# Minibinder edits against an Spx/MgsR family regulator

The target is a bacterial transcriptional regulator of the Spx/MgsR family. Its binding site spans loops and neighboring helices rich in lysine and asparagine. The starting minibinder has 94 residues and meets it mainly through three strands and a helix.

Target sequence: MLKVYGIKNCNSMKKAFDLLNELGLQYEFHDYKKQGIDAESVKKWLDEKGADLILNKKGTTWKKLSEQEQQHALASEENLIETLVNHTSMIKRPVITDGTVKVVGFDEAQIRALK

Starting binder: GLTEELKEKIKEEFYKFLEEYRRKGGKIKVREFLAEVNEDIEKYGSRYADITVEVNDEGEEQEFAMIVDKNKSKEEIAQEVGKELLEFLLESLQ

All structures and outcomes here are computed, and none has been tested experimentally. Each candidate is built on and compared with the baseline, the best design so far.

## F to A at position 88

Binder F88, in helix 2, rests against target C10 and N11. With alanine here, affinity will probably fall sharply. The candidate has no reliable pose, which suggests that the ring helps seat the binder. The edit is dropped.

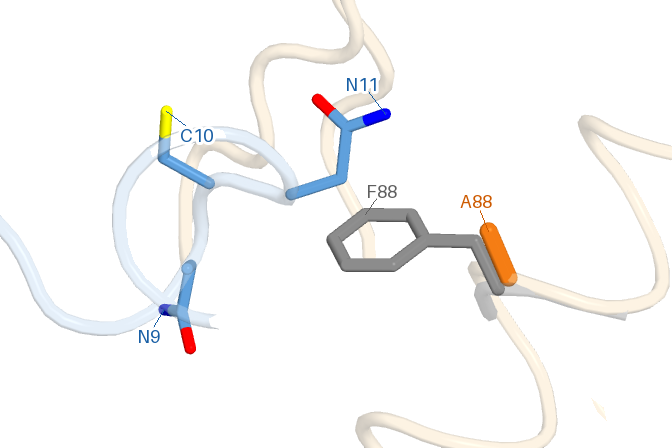
F to A at position 88, overlaid on the baseline pose near target N9, C10 and N11, with the old side chain gray, the new one orange and target residues blue. In every panel, a dashed line is a polar contact in that particular model; the discussion ignores those that don't recur across predictions.

## E to Y at position 32 and T to D at position 52

Binder E32, in a loop, forms a salt bridge with target K64, while T52 in strand 2 grazes target K58. The pair scores as a large loss in predicted affinity. No dependable pose emerges, and the edits cannot be judged separately. Neither is kept.

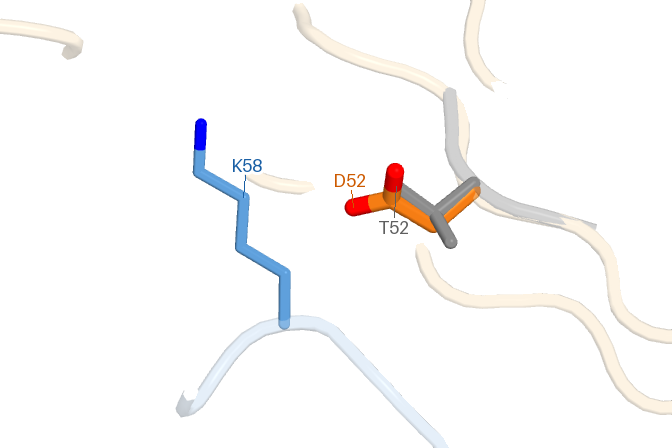
T to D at position 52, overlaid on the baseline pose near target K58.

## Q to F at position 62

Binder Q62, in strand 3, lies against target N9. The phenylalanine candidate's predicted binding is far better than the baseline's. F62 still meets N9, and binder T52 now settles against target K58. A flat, rigid ring may cover the asparagine better than flexible glutamine does. This becomes the baseline.

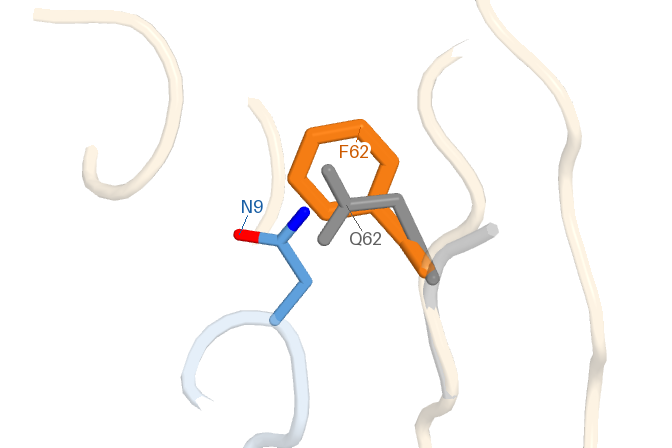
Q to F at position 62, beside target N9.

## F to A at position 88, with F62 present

Binder F88 still rests on target C10 and N11. With alanine in its place, the target is expected to find a much looser partner. A88 hardly reaches N11, the pose moves, and binder N38 and E61 lose hydrogen bonds to target K63 and N9. A methyl group apparently cannot fill the ring's space, even with F62 present. F88 stays.

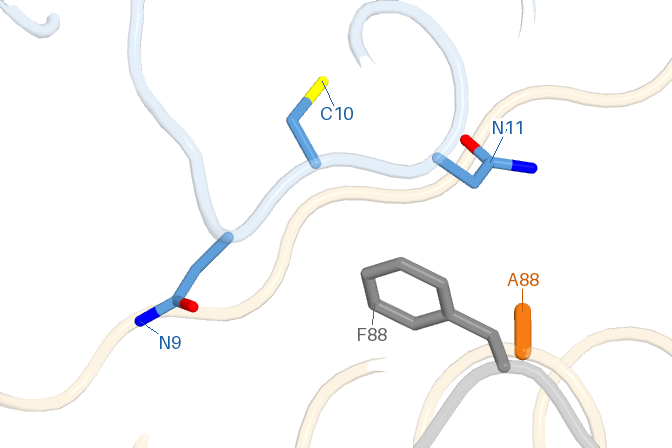
F to A at position 88, near target N9, C10 and N11.

## A to S at position 65

Binder A65, in strand 3, hydrogen-bonds through its backbone to target N11. With serine, predicted recognition of the target improves. The backbone bond persists, while binder E91 loses its salt bridge to target K14. A small hydroxyl may suit these polar surroundings, but the contacts do not explain the gain. S65 joins the baseline.

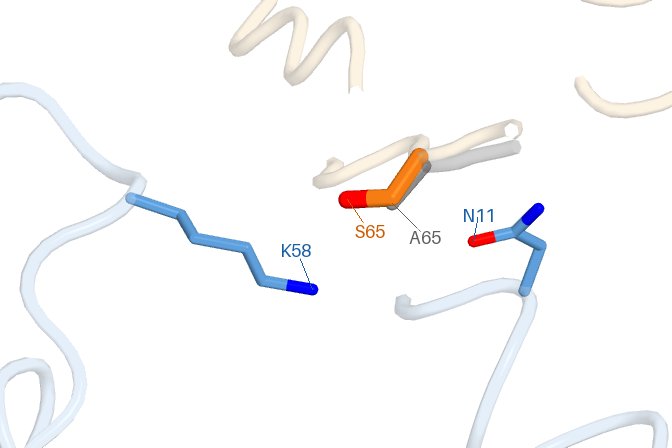
A to S at position 65, near target N11 and K58.

## T to Q at position 52

Binder T52 sits against target K58. The glutamine candidate is predicted to underperform the baseline by a wide margin. Q52 keeps that contact, but binder N38 loses its hydrogen bond to the K58 backbone and binder E36 leaves target T60, despite gains elsewhere. Short, branched threonine favors strands and probably fits this spot better. T52 stays.

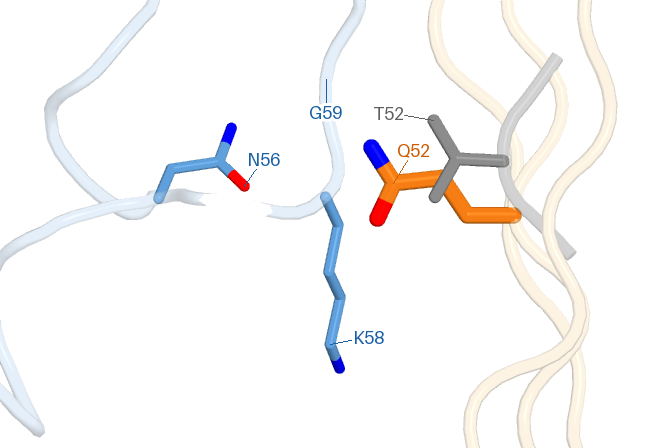
T to Q at position 52, near target N56, K58 and G59.

## E to S at position 61

Binder E61, in strand 3, makes a backbone hydrogen bond to target N9 and a salt bridge with target K33. With serine, affinity will probably decrease. S61 keeps the backbone bond but offers K33 only a neutral hydrogen bond, likely a poor substitute for the charge pair. E61 stays.

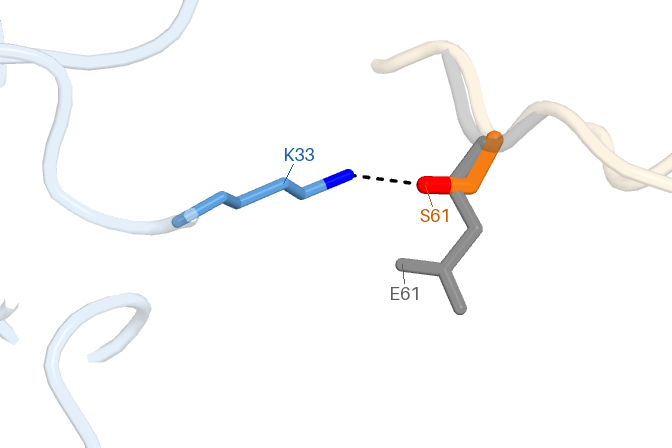
E to S at position 61, beside target K33.

## D to P at position 50

Binder D50, in strand 2, lies against target K58 and pairs with its charge. Proline scores as a large loss in predicted affinity. P50 has no lasting target contact, the pose shifts, and binder N38 loses its bonds to target K58 and K63. Proline removes the charge and may also distort the strand. It is discarded.

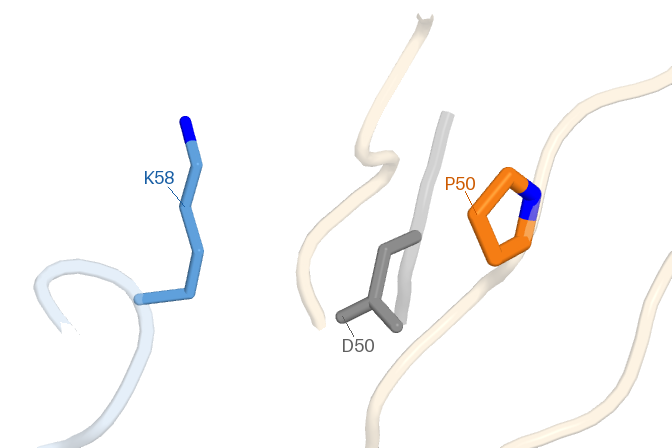
D to P at position 50, near target K58.

## E to Y at position 54

Binder E54, in strand 2, covers target G59 and T60 and hydrogen-bonds to both the backbone and side chain of T60. The tyrosine candidate's modeled binding is judged far worse. In a shifted pose, Y54 bonds to target N56 and leans on K58 and G59, abandoning T60. The bulky ring apparently cannot reproduce the carboxylate's grip. E54 stays.

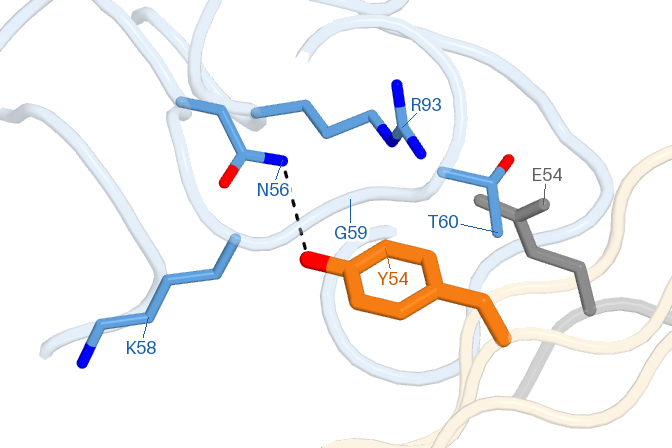
E to Y at position 54, among target N56, K58, G59, T60 and R93.

## V to I at position 53

Binder V53, in strand 2, has no persistent target contact. With isoleucine, the target is expected to find an essentially unchanged partner. I53 makes no lasting contact either, consistent with a conservative swap outside the interface. The baseline keeps V53.

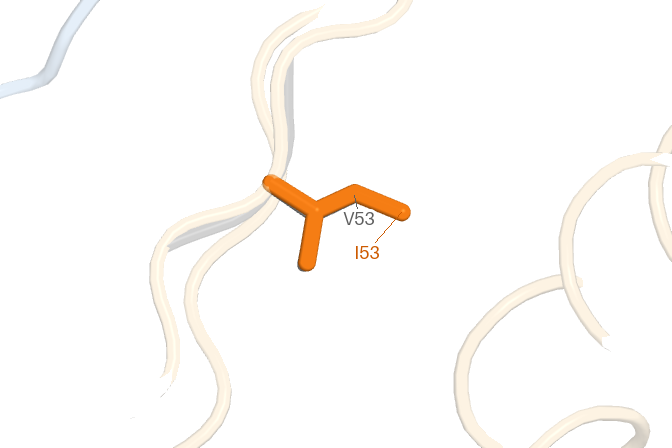
V to I at position 53, with no target residue close enough to draw.

## L to I at position 34 and T to Q at position 52

Binder L34, in strand 1, touches target T60, and T52 touches target K58. Predicted recognition is poorer than the baseline's. Both contacts survive, and binder E36 gains a salt bridge with target K63. The loss is milder than with Q52 alone, hinting that I34 offsets some of it. The pair is dropped.

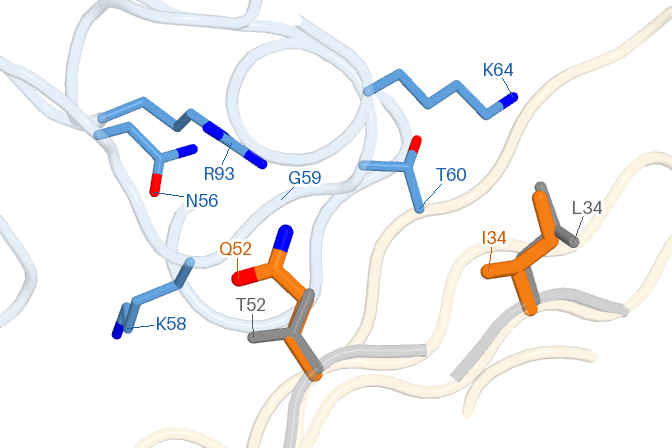
L to I at position 34 and T to Q at position 52, near target N56, K58, G59, T60, K64 and R93.

## T to Q at position 52 and S to D at position 65

Binder T52 contacts target K58, and the S65 backbone bonds to target N11. This candidate is predicted to trail the baseline by far. Both contacts persist, and D65 adds a hydrogen bond to target S12 and a salt bridge with K58. Q52 alone is already very costly, so the effect of D65 is unclear, but its extra contacts bring no rescue. Neither edit is kept.

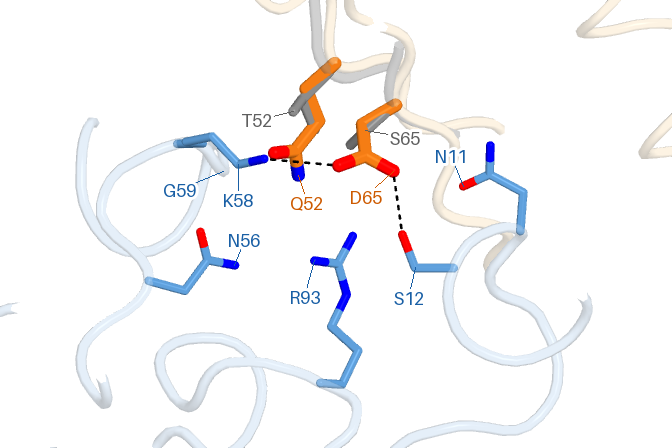
T to Q at position 52 and S to D at position 65, near target N11, S12, N56, K58, G59 and R93.

## T to Q at position 52 and E to S at position 61

Binder T52 meets target K58, while E61 holds target N9 and K33. With both edits, affinity will probably drop steeply. Q52 stays on K58, but S61 only brushes its partners, and binder N38 loses its bonds to target K58 and K63. Each edit is unfavorable alone, and together they seem to loosen separate parts of the interface. Both are dropped.

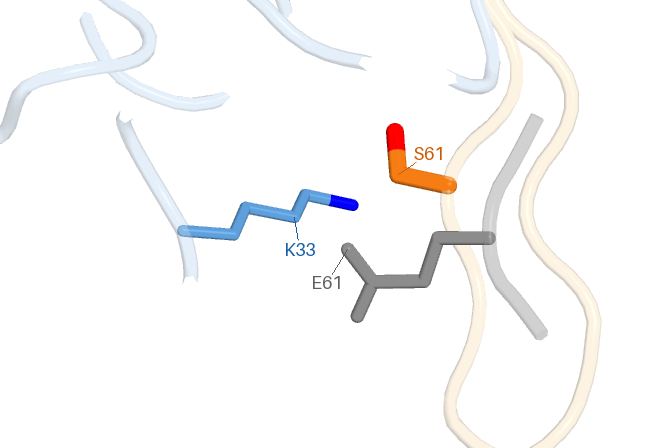
E to S at position 61, near target K33.

## Y to F at position 44

Binder Y44, in a loop, only skims target K58. Phenylalanine scores as a loss in predicted affinity. F44 has no consistent target contact. The missing hydroxyl may matter near the lysine or within the binder, though so faint a contact explains little. Y44 stays.

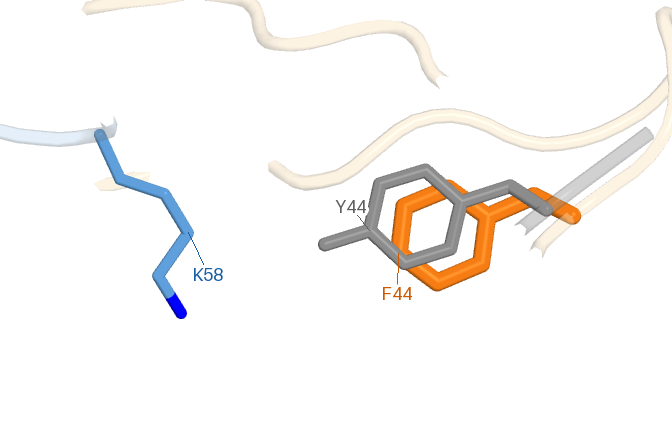
Y to F at position 44, near target K58.

## F to Q at position 62

Binder F62 lies on target N9. With the original glutamine restored, predicted binding is far worse. Q62 still touches N9, but binder E61 loses its salt bridge with target K33 and binder E36 leaves target T60. The ring may therefore help steady the surrounding interface. F62 stays.

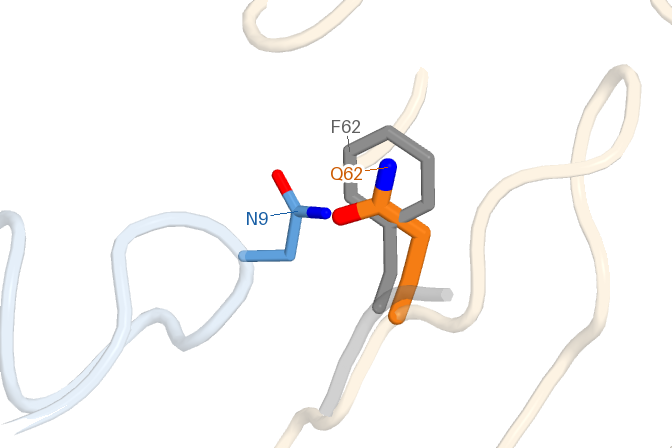
F to Q at position 62, beside target N9.

## E to D at position 54

Binder E54 rests on target G59 and T60 and hydrogen-bonds to T60. With aspartate, the target is expected to find a far looser partner. D54 keeps the hydrogen bonds but no longer covers G59, and binder E36 loses touch with T60. Since the charge is unchanged, glutamate's extra reach probably matters. E54 stays.

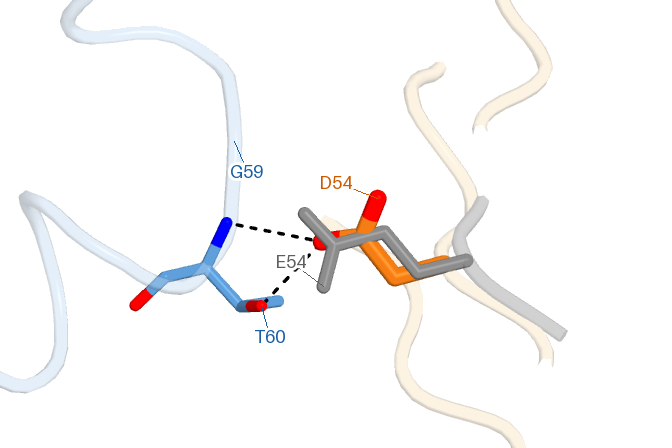
E to D at position 54, beside target G59 and T60.

## D to S at position 50

Binder D50 forms a salt bridge with target K58. With serine, predicted recognition is much poorer. S50 makes no sustained contact, and binder T52 also loses K58. Serine lacks proline's backbone constraints, so the missing negative charge is the likely problem common to both. D50 stays.

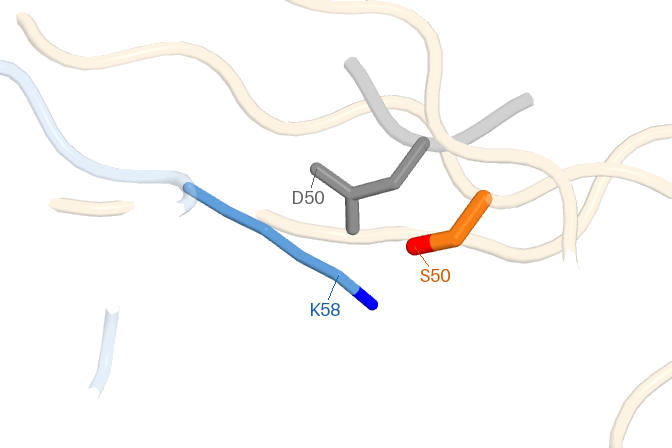
D to S at position 50, near target K58.

## L to I at position 34 and D to V at position 57

Binder L34 touches target T60, while D57 in strand 2 has no stable target contact. This candidate is predicted to outbind the baseline. I34 remains on T60, V57 stays out of contact, and binder E91 regains its salt bridge with target K14. Both new residues branch close to the backbone and may stabilize their strands, but neither is tested alone. The baseline takes both.

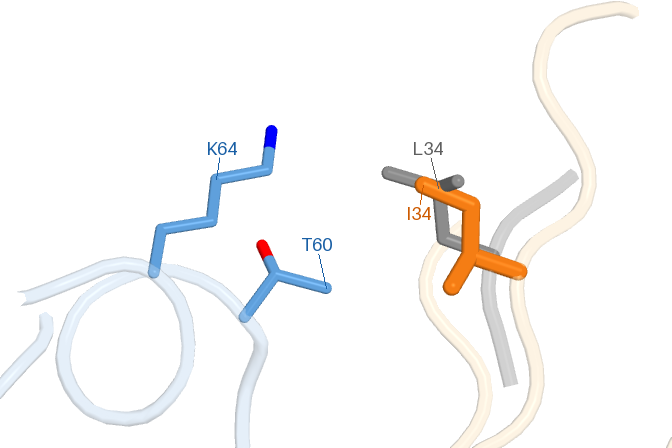
L to I at position 34, near target T60 and K64.

## I to T at position 34 and E to R at position 63

Binder I34 rests on target T60. E63, in strand 3, makes backbone-to-backbone hydrogen bonds with target N9 and N11 and a salt bridge with target R93. With these edits, affinity will probably fall greatly. No reliable pose results. Arginine may repel R93 and threonine offers less nonpolar surface, though their effects cannot be separated. Both are dropped.

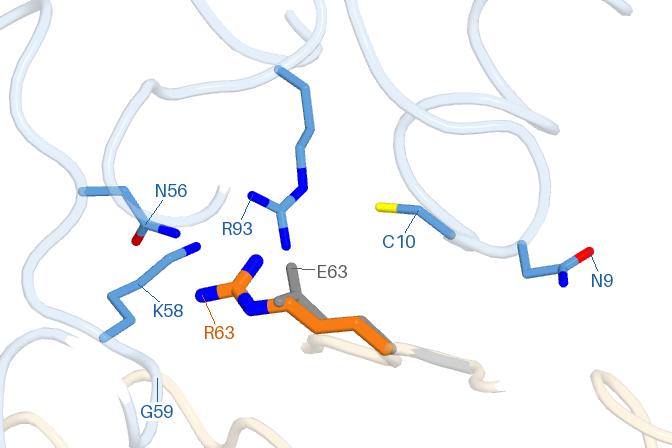
E to R at position 63, overlaid on the baseline pose near target N9, C10, N56, K58, G59 and R93.

## The final design

The best design carries L to I at position 34, D to V at position 57, Q to F at position 62 and A to S at position 65. It is predicted to bind far better than the start, with a confidently modeled interface.

Final binder: GLTEELKEKIKEEFYKFLEEYRRKGGKIKVREFIAEVNEDIEKYGSRYADITVEVNVEGEEFEFSMIVDKNKSKEEIAQEVGKELLEFLLESLQ

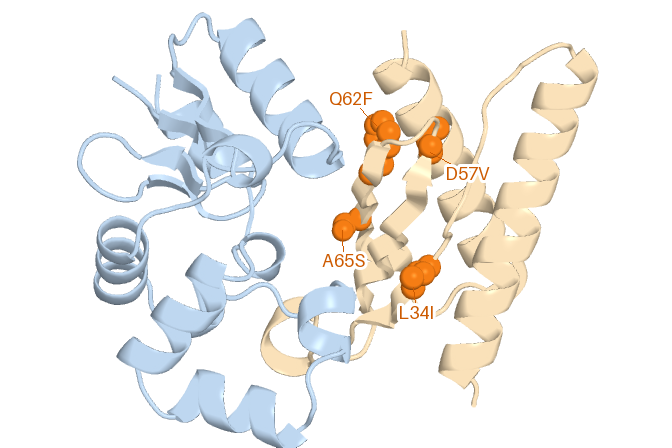
The final complex, with the target pale blue, the binder pale orange and side chains that differ from the start as orange spheres.

## What the target wants

The predictions favor a binder strand whose backbone hydrogen-bonds to target N9 and N11, with aromatic rings nearby: binder F62 on N9, and F88 on C10, N11 and K14. Small, polar serine suits position 65.

They also favor acidic side chains facing the target's positive charges. Binder D50 pairs with target K58 and E61 with K33, both supported by single edits. Binder E63 and E91 pair with target R93 and K14, though their contributions are not isolated.

Around target K58 to T60, shape appears to matter as much as charge. The models prefer compact threonine at binder position 52, full-length glutamate at 54 and tyrosine at 44. Isoleucine at 34 is favored together with valine at 57, while binder E36 and N38 complete the patch toward target K63.

The predictions argue against removing either ring, neutralizing positions 50 or 61, lengthening 52, and shortening or enlarging 54. Extra salt bridges alone are a poor guide, since several candidates gain them and still lose predicted affinity.